# Shaping a helical minibinder against a DUF3577 domain

The site on this DUF3577 domain-containing protein from Pseudomonadota posed a problem of mixed chemistry. Its strands presented aromatic and aliphatic side chains among lysines and arginines, so a 66-residue helical binder had to cover greasy patches while accommodating the charges beside them. All structures and outcomes described here came from computation, and none from experiment.

Target sequence: MSESKFYDLHVTGLGYLNRVRLVKPRKGDEFLACSISALRGEWSADGSIKPDYTRFDVRVYGQEAIKAIEMLKPHGDEKRKIMIQFKLGDVYPEVFSYEKDTQYHKKGDTGVMIKGRLLKIAKAWVDGSPVMLPTLASDEEALAAAGGE

Starting binder: MELSDKEILKIFYRVAVARAAAEEGRDPASFTPEEAKAAFDETDEEIDREFIEEYGDPEELNAFWR

Computed backbone of the complex, before any changes:
């Protein structure tokens, strides 16, 4: 069978989903992208450990992940809080130079963006309420199409 | 070690309270349920604002994709 093969460099975690958007590169087809602020480190029940975050900007990869992100995007456009349990693939750092002064860095300073692919959203919450994520060729898709008439 | 939806939601609440408590110089145990809910509701906006401060607006962010 002719299928893509990967080395399965995966990162899984919990985080906040933001910046779902369509990217139009100079070459190639447009694609969905999103940003994830992933919780990093230890937490405690009493809240004594301040959380850290690792930020990613990723391309949404595969039909199942695309459908999940498309369902979540309207909630984010309405400024609702989206939390996810995610799986990323093939993450890598990209070094860049800042193009502008800000209160946190100067033009020409070096920054790092961690890029990769969003492979799966296993669970999602909108404003603290769990949501059902679509699956490929599901009855939900058939029902939604029928209801749209 | 699969956590339930309810257990994960509790983690997000506790993380939000820990962040807010540190910013306010308060004991996390002093947060009422109403204050914990407010911290939970506000955390995403704060995290997204920090993202913008570090990486710029969406067009600048899109420049990282070829």
């Amino acid at each position: 069978m002719s299928e893509s093969k990967f080395y399965d460099l995966h990162v899984t975690g919990l985080g906040y989903l933001n910046r779902v958007r369509l990217v139009k590169p100079r070459k190639g087809d447009e694609f969905l992208a999103c940003s994830i602020s992933a919780l990093r480190g230890e937490w405690s029940a009493d809240g004594s450990i301040k959380p850290d975050y690792t930020r990613f900007d990723v391309r949404v990869y595969g039909q199942e992940a695309i459908k999940a992100i498309e369902m979540l995007k309207p909630h984010g456009d309405e400024k609702r809080k989206i939390m996810i349990q995610f799986k990323l693939g093939d993450v890598y750092p990209e070094v860049f130079s800042y193009e502008k002064d800000t209160q946190y860095h100067k033009k020409g300073d070096t920054g790092v963006m961690i890029k990769g692919r969003l492979l799966k959203i296993a669970k999602a919450w909108v404003d603290g309420s769990p949501v059902m994520l679509p699956t490929l060729a599901s009855d939900e898709e058939a029902l939604a199409a029928a209801g749209g008439e | 070690m699969e956590l339930s939806d309810k257990e994960i939601l509790k983690i997000f609440y506790r993380v939000a309270v820990a962040r807010a408590a540190a910013e306010e110089g308060r004991d996390p145990a002093s947060f009422t349920p109403e204050e914990a809910k407010a911290a939970f509701d506000e955390t995403d906006e704060e995290i997204d604002r920090e993202f913008i401060e570090e990486y710029g607006d969406p067009e600048e962010l899109n420049a990282f994709w070829r």

Each mutant was compared with the parent sequence, meaning the best design up to that point. Changes always refer to the binder.

## 1. p.Glu45Asp and p.Glu53Ala

This mutant was predicted to bind the target better than the parent sequence and replaced it. In helix 2, Asp45 formed a salt bridge with target Lys81, where glutamate had made no steady contact. Ala53 still lay against target Tyr104, trading a hydrogen bond to it for a backbone bond to target His105. Either change could have supplied the gain.

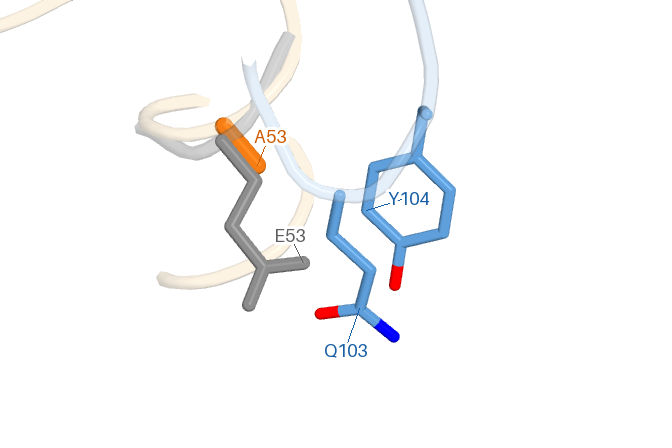
p.Glu53Ala beside target Gln103 and Tyr104, with the old side chain gray, the new one orange and target residues blue. These views use one predicted model apiece and draw its polar contacts as dashes; the text goes by what most predictions agree on, which may be fewer bonds.

## 2. p.Asp44Tyr

In the model, p.Asp44Tyr made for a far better binder and was carried forward. The helix 2 aspartate had touched target Tyr16 and Lys81 and hydrogen-bonded to Asn18. Tyrosine kept these contacts, added packing against target Asn18 and Ile82, and bonded to the Leu17 backbone. A large ring tipped with a hydroxyl apparently suited this partly polar surface.

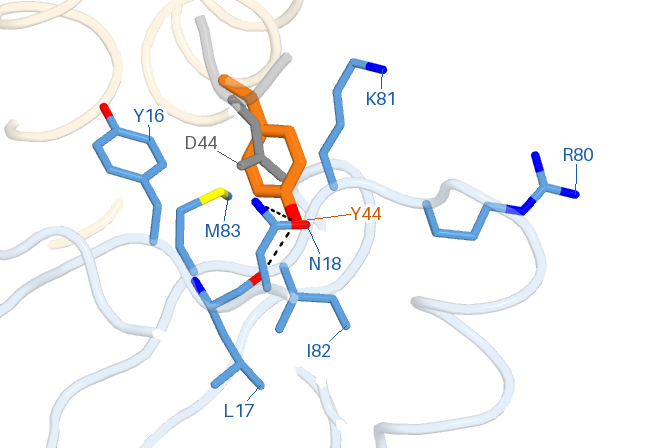
p.Asp44Tyr among target Tyr16, Leu17, Asn18, Lys81 and Ile82.

## 3. p.Ile11Asp and p.Arg14Tyr

With these changes, the binder's predicted hold loosened greatly, and both were dropped. In helix 1, Ile11 had rested on target Leu14 and Trp43, whereas aspartate only grazed Trp43. Tyr14 also left Trp43, though it bonded to the target backbone at Ala45 and Asp46. Putting a carboxylate on a hydrophobic patch was a plausible cause, but was not tested alone.

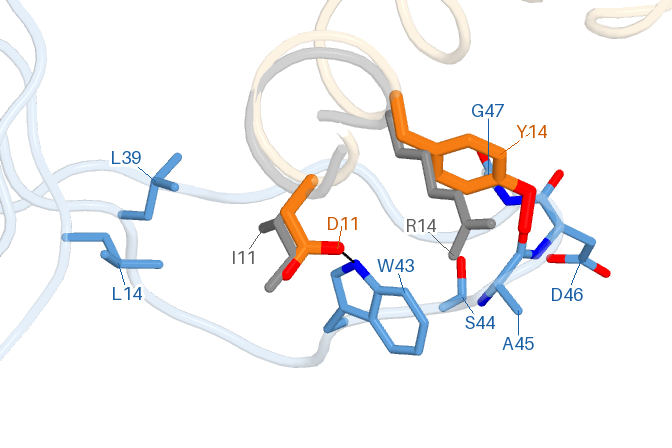
p.Ile11Asp and p.Arg14Tyr near target Leu14, Trp43, Ala45 and Asp46.

## 4. p.Phe12Trp and p.Glu54Asp

Taking on this pair was expected to impair engagement, so the parent sequence stayed. Phe12 in helix 1 had covered target Leu14, Gly15, Tyr16, Leu39 and Met83; tryptophan retained only Leu14 and Met83, perhaps fitting poorly. In helix 2, the shorter Asp54 gained a salt bridge to target Arg55 but lost its hydrogen bonds to Tyr98.

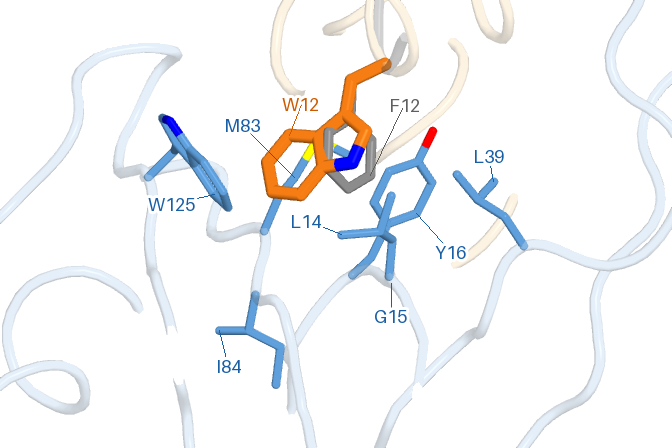
p.Phe12Trp with target Leu14, Gly15, Tyr16, Leu39 and Met83.

## 5. p.Phe64Arg

Introduced into helix 3, p.Phe64Arg was a predicted improvement and was kept. Like phenylalanine, arginine lay against target Phe96 and bonded through its backbone to Lys115. It lost target Met113, however, and binder Glu60 lost its salt bridge to target Lys100. Arginine can pair favorably with aromatic rings, but the contacts did not explain the gain.

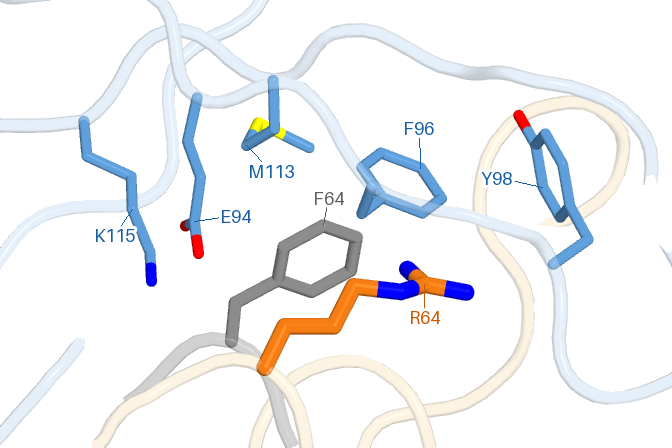
p.Phe64Arg near target Glu94, Phe96, Met113 and Lys115.

## 6. p.Phe40Asn and p.Ile47Ala

This mutant was computed to be a better binder and became the parent sequence. Both changes shrank helix 2 side chains. Phe40 had touched target Met83 and Gly128, while asparagine merely brushed Tyr16 and Met83. Ala47 preserved isoleucine's contacts with target Tyr16 and Tyr53. Binder Thr43 gained contact with target Tyr16, so less bulk may have let the helix settle.

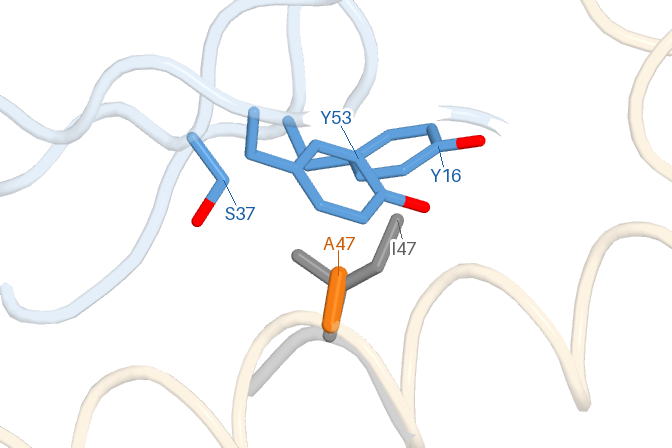
p.Ile47Ala beside target Tyr16, Ser37 and Tyr53.

## 7. p.Glu60Asp and p.Arg64Phe

Together these made for a worse predicted binder and were discarded. In helix 3, Asp60 added a salt bridge to its contact with target Lys100, and Phe64 added packing against target Met113 and Lys115. The richer contacts did not account for the decline, although it agreed with the earlier preference for arginine at binder position 64.

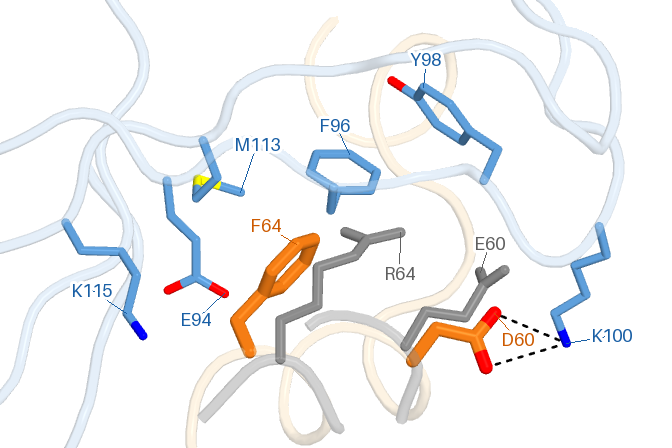
p.Glu60Asp and p.Arg64Phe near target Phe96, Lys100, Met113 and Lys115.

## 8. p.Glu50Gln

With p.Glu50Gln, the modelled hold was essentially unchanged, and the parent sequence stood. This helix 2 residue exchanged a salt bridge to target Arg55 for a hydrogen bond, suggesting that a neutral polar partner sufficed.

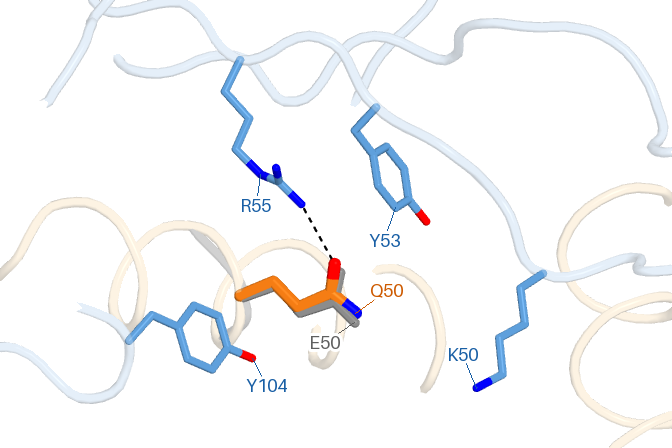
p.Glu50Gln beside target Tyr53, Arg55 and Tyr104.

## 9. p.Glu54Phe and p.Asn62Tyr

Engagement was predicted to suffer with this pair, which was not kept. In helix 2, Phe54 lay against target Tyr104 and His105 and made backbone hydrogen bonds, but could not supply glutamate's side-chain bond to His105. In helix 3, Tyr62 gave up asparagine's bond to target Arg21 and found no steady partner. Either polar loss might have mattered.

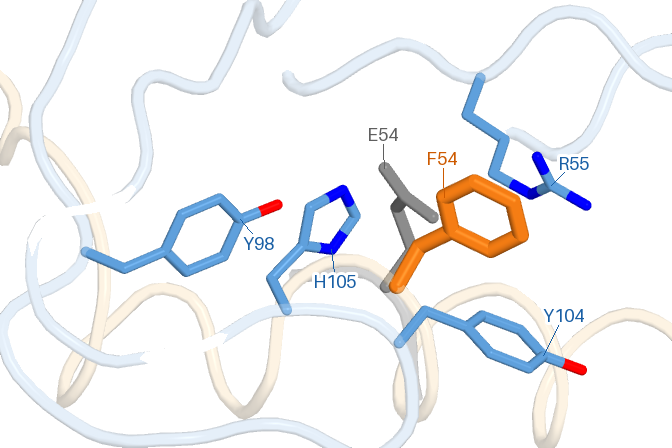
p.Glu54Phe near target Tyr98, Tyr104 and His105.

## 10. p.Arg66Asp

At the binder's C-terminus, p.Arg66Asp was about neutral for predicted binding and was not adopted. Arginine had sat near the like charge of target Arg26; aspartate formed a salt bridge with it and bonded to its backbone. Meanwhile binder Ala53 lost contacts with target Thr102 and Gln103, possibly offsetting the benefit.

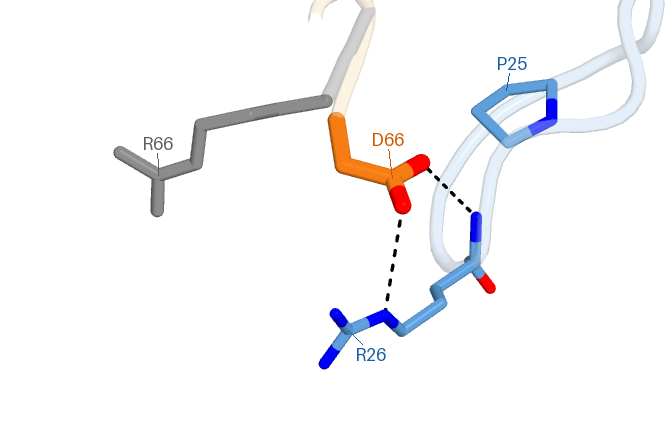
p.Arg66Asp beside target Pro25 and Arg26.

## 11. p.Asp5Ser

This mutant was predicted to bind about as well as the parent sequence, which was retained. Near the start of helix 1, serine lost aspartate's salt bridge to target Lys123 and its contact with Pro130. It stayed against target Trp125 and added a backbone bond there, so the charge pair seemed dispensable.

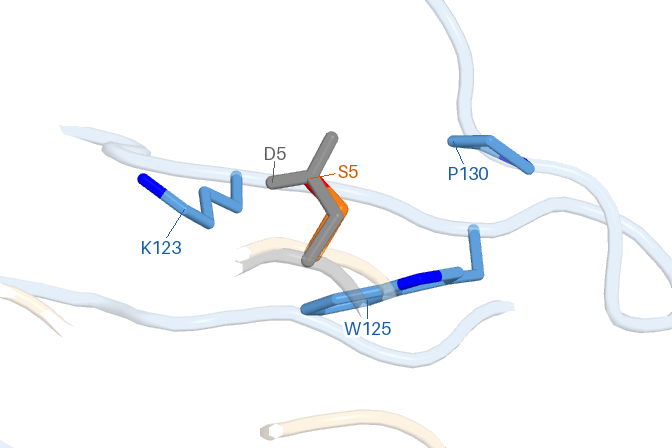
p.Asp5Ser with target Lys123, Trp125 and Pro130.

## 12. p.Asp48Asn and p.Phe51Ile

These helix 2 changes made for a worse binder in the model and were set aside. Asn48 still touched target Asn18 but lost the hydrogen bond to it and the salt bridge to Arg19. Ile51 kept phenylalanine's contacts with target Arg19, Ser35 and Arg55, but missed Phe56 and Met113. Both losses could have contributed.

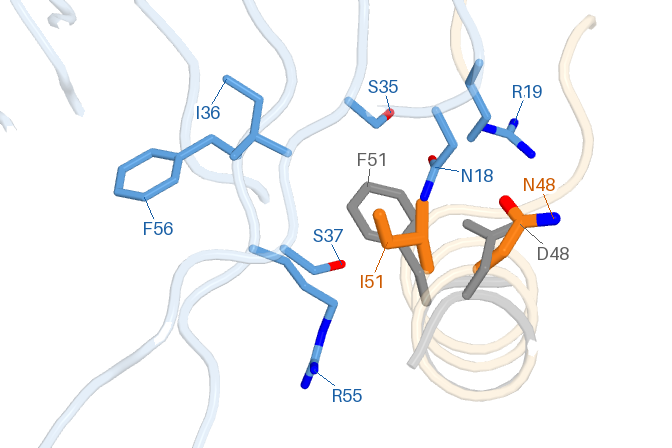
p.Asp48Asn and p.Phe51Ile near target Asn18, Arg19, Ser35, Arg55 and Phe56.

## 13. p.Phe51Leu

With p.Phe51Leu alone, the predicted hold loosened, and phenylalanine stayed. Leucine, like isoleucine, touched target Arg19, Ser35 and Arg55 but not Phe56 or Met113. Hydrophobicity alone appeared insufficient: this spot seemed to need the reach and flat face of a ring.

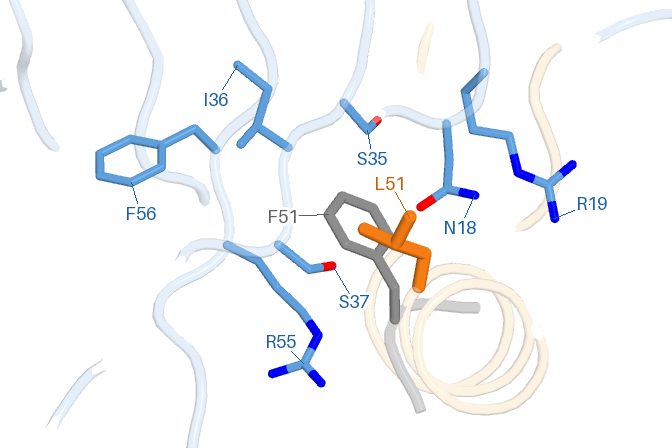
p.Phe51Leu among target Arg19, Ser35, Arg55 and Phe56.

## 14. p.Pro28His and p.Arg64Ala

This pair was expected to impair engagement and went no further. In the loop after helix 1, proline had scarcely reached target Ala45 and Asp46; histidine bonded to both backbones and also touched Gly47. Ala64 kept its backbone bond to target Lys115 but lost Phe96. That loss, or removal of the loop's rigid proline, may have outweighed the additions.

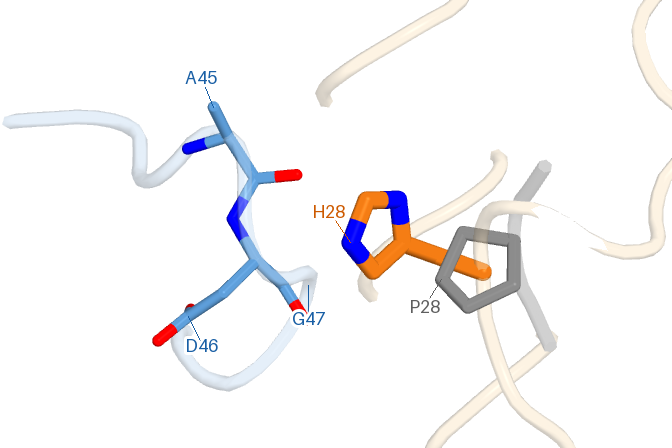
p.Pro28His beside target Ala45, Asp46 and Gly47.

## 15. p.Ala47Val

Introduced into helix 2, p.Ala47Val was roughly neutral for computed binding, so alanine remained. Valine touched the same target rings, Tyr16 and Tyr53, and its extra bulk appeared tolerated without offering an advantage.

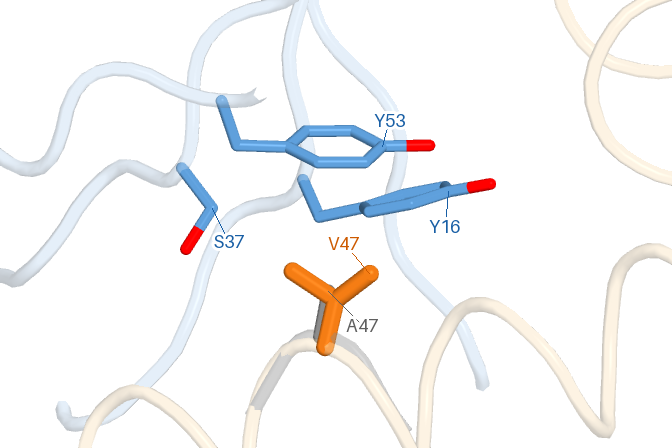
p.Ala47Val with target Tyr16, Ser37 and Tyr53.

## 16. p.Arg14Phe and p.Ala47Ser

This mutant was a worse predicted binder than the parent sequence and was dropped. Phe14 kept arginine's contact with target Trp43 and added Ala45, while Ser47 still touched target Tyr16 and Tyr53. Elsewhere, binder Leu9, Phe12 and Val15 each lost a contact. A hydroxyl may have suited the tyrosine surface poorly, but neither change was isolated.

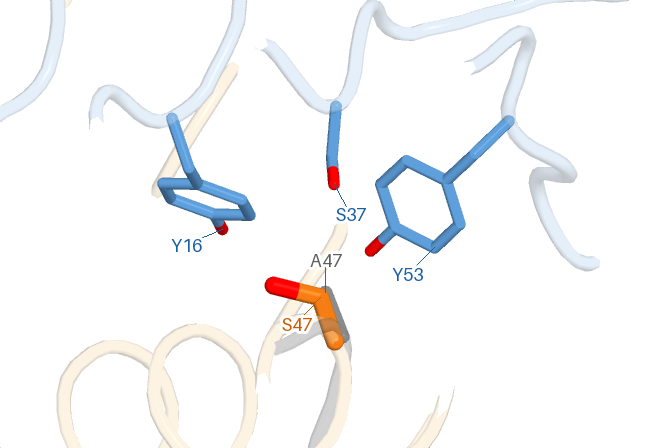
p.Ala47Ser beside target Tyr16, Ser37 and Tyr53.

## 17. p.Val15Ala and p.Pro58Glu

These changes made for a better predicted binder and were kept. In helix 1, Ala15 retained target Pro51 but lost Trp43, while binder Ala18 and Pro28 came against target Gly47. In helix 3, Glu58 added target Arg21 to proline's contact with Arg19. An acid near these arginines plausibly helped, although no salt bridge appeared and the credit could not be divided.

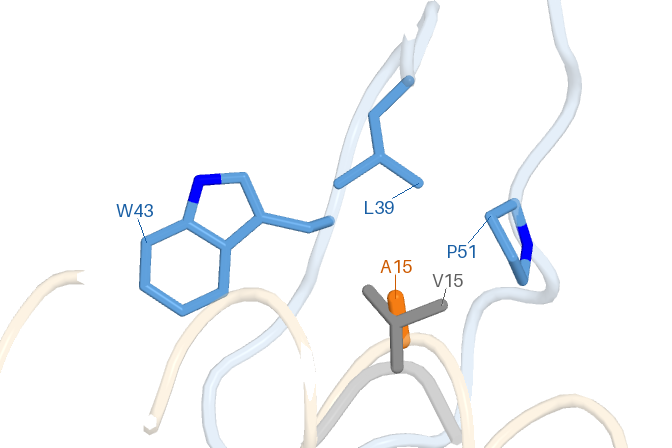
p.Val15Ala near target Leu39, Trp43 and Pro51.

## What the predictions favored

The best design was the mutant from section 17. It combined p.Val15Ala, p.Phe40Asn, p.Asp44Tyr, p.Glu45Asp, p.Ile47Ala, p.Glu53Ala, p.Pro58Glu and p.Phe64Arg, and was predicted to bind far better than the starting binder, with a confidently modelled interface.

Final binder: MELSDKEILKIFYRAAVARAAAEEGRDPASFTPEEAKAANDETYDEADREFIAEYGDEEELNARWR

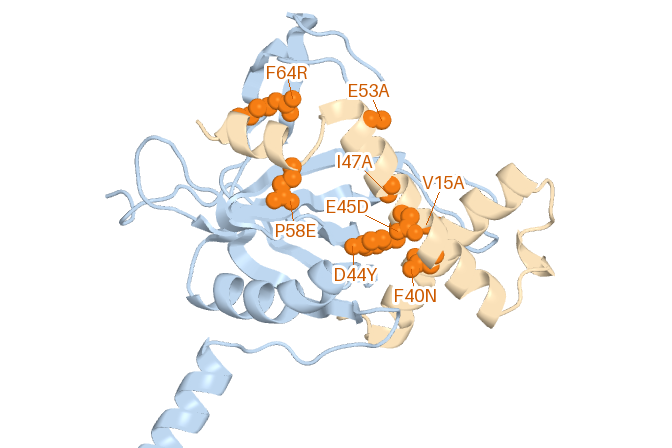
The final complex, with the target pale blue, the binder pale orange and side chains differing from the start shown as orange spheres.

The predictions favored aromatic anchors at particular binder positions. Single changes supported Tyr44, which joined packing to hydrogen bonds around target Tyr16 to Asn18, and Phe51, which reached target Phe56 and Met113. They also favored arginine over phenylalanine at binder position 64, beside target Phe96. Binder Ile8, Leu9, Tyr55 and Trp65 contributed further packing but were never varied.

Paired changes gave weaker support for keeping binder Ile11 and Phe12 on the patch around target Leu14, small nonpolar residues at 15 and 47, acids at 45, 48 and 58 near target Lys81, Arg19 and Arg21, and hydrogen-bonding side chains at 54 and 62. Binder positions 5, 50 and 66 tolerated the polar alternatives tried.

The predictions argued against an aliphatic residue at binder position 51 and, less directly, against a charge at 11 or a larger ring at 12. A new salt bridge or hydrogen bond was not enough to ensure a predicted gain, especially when it came at the cost of established packing.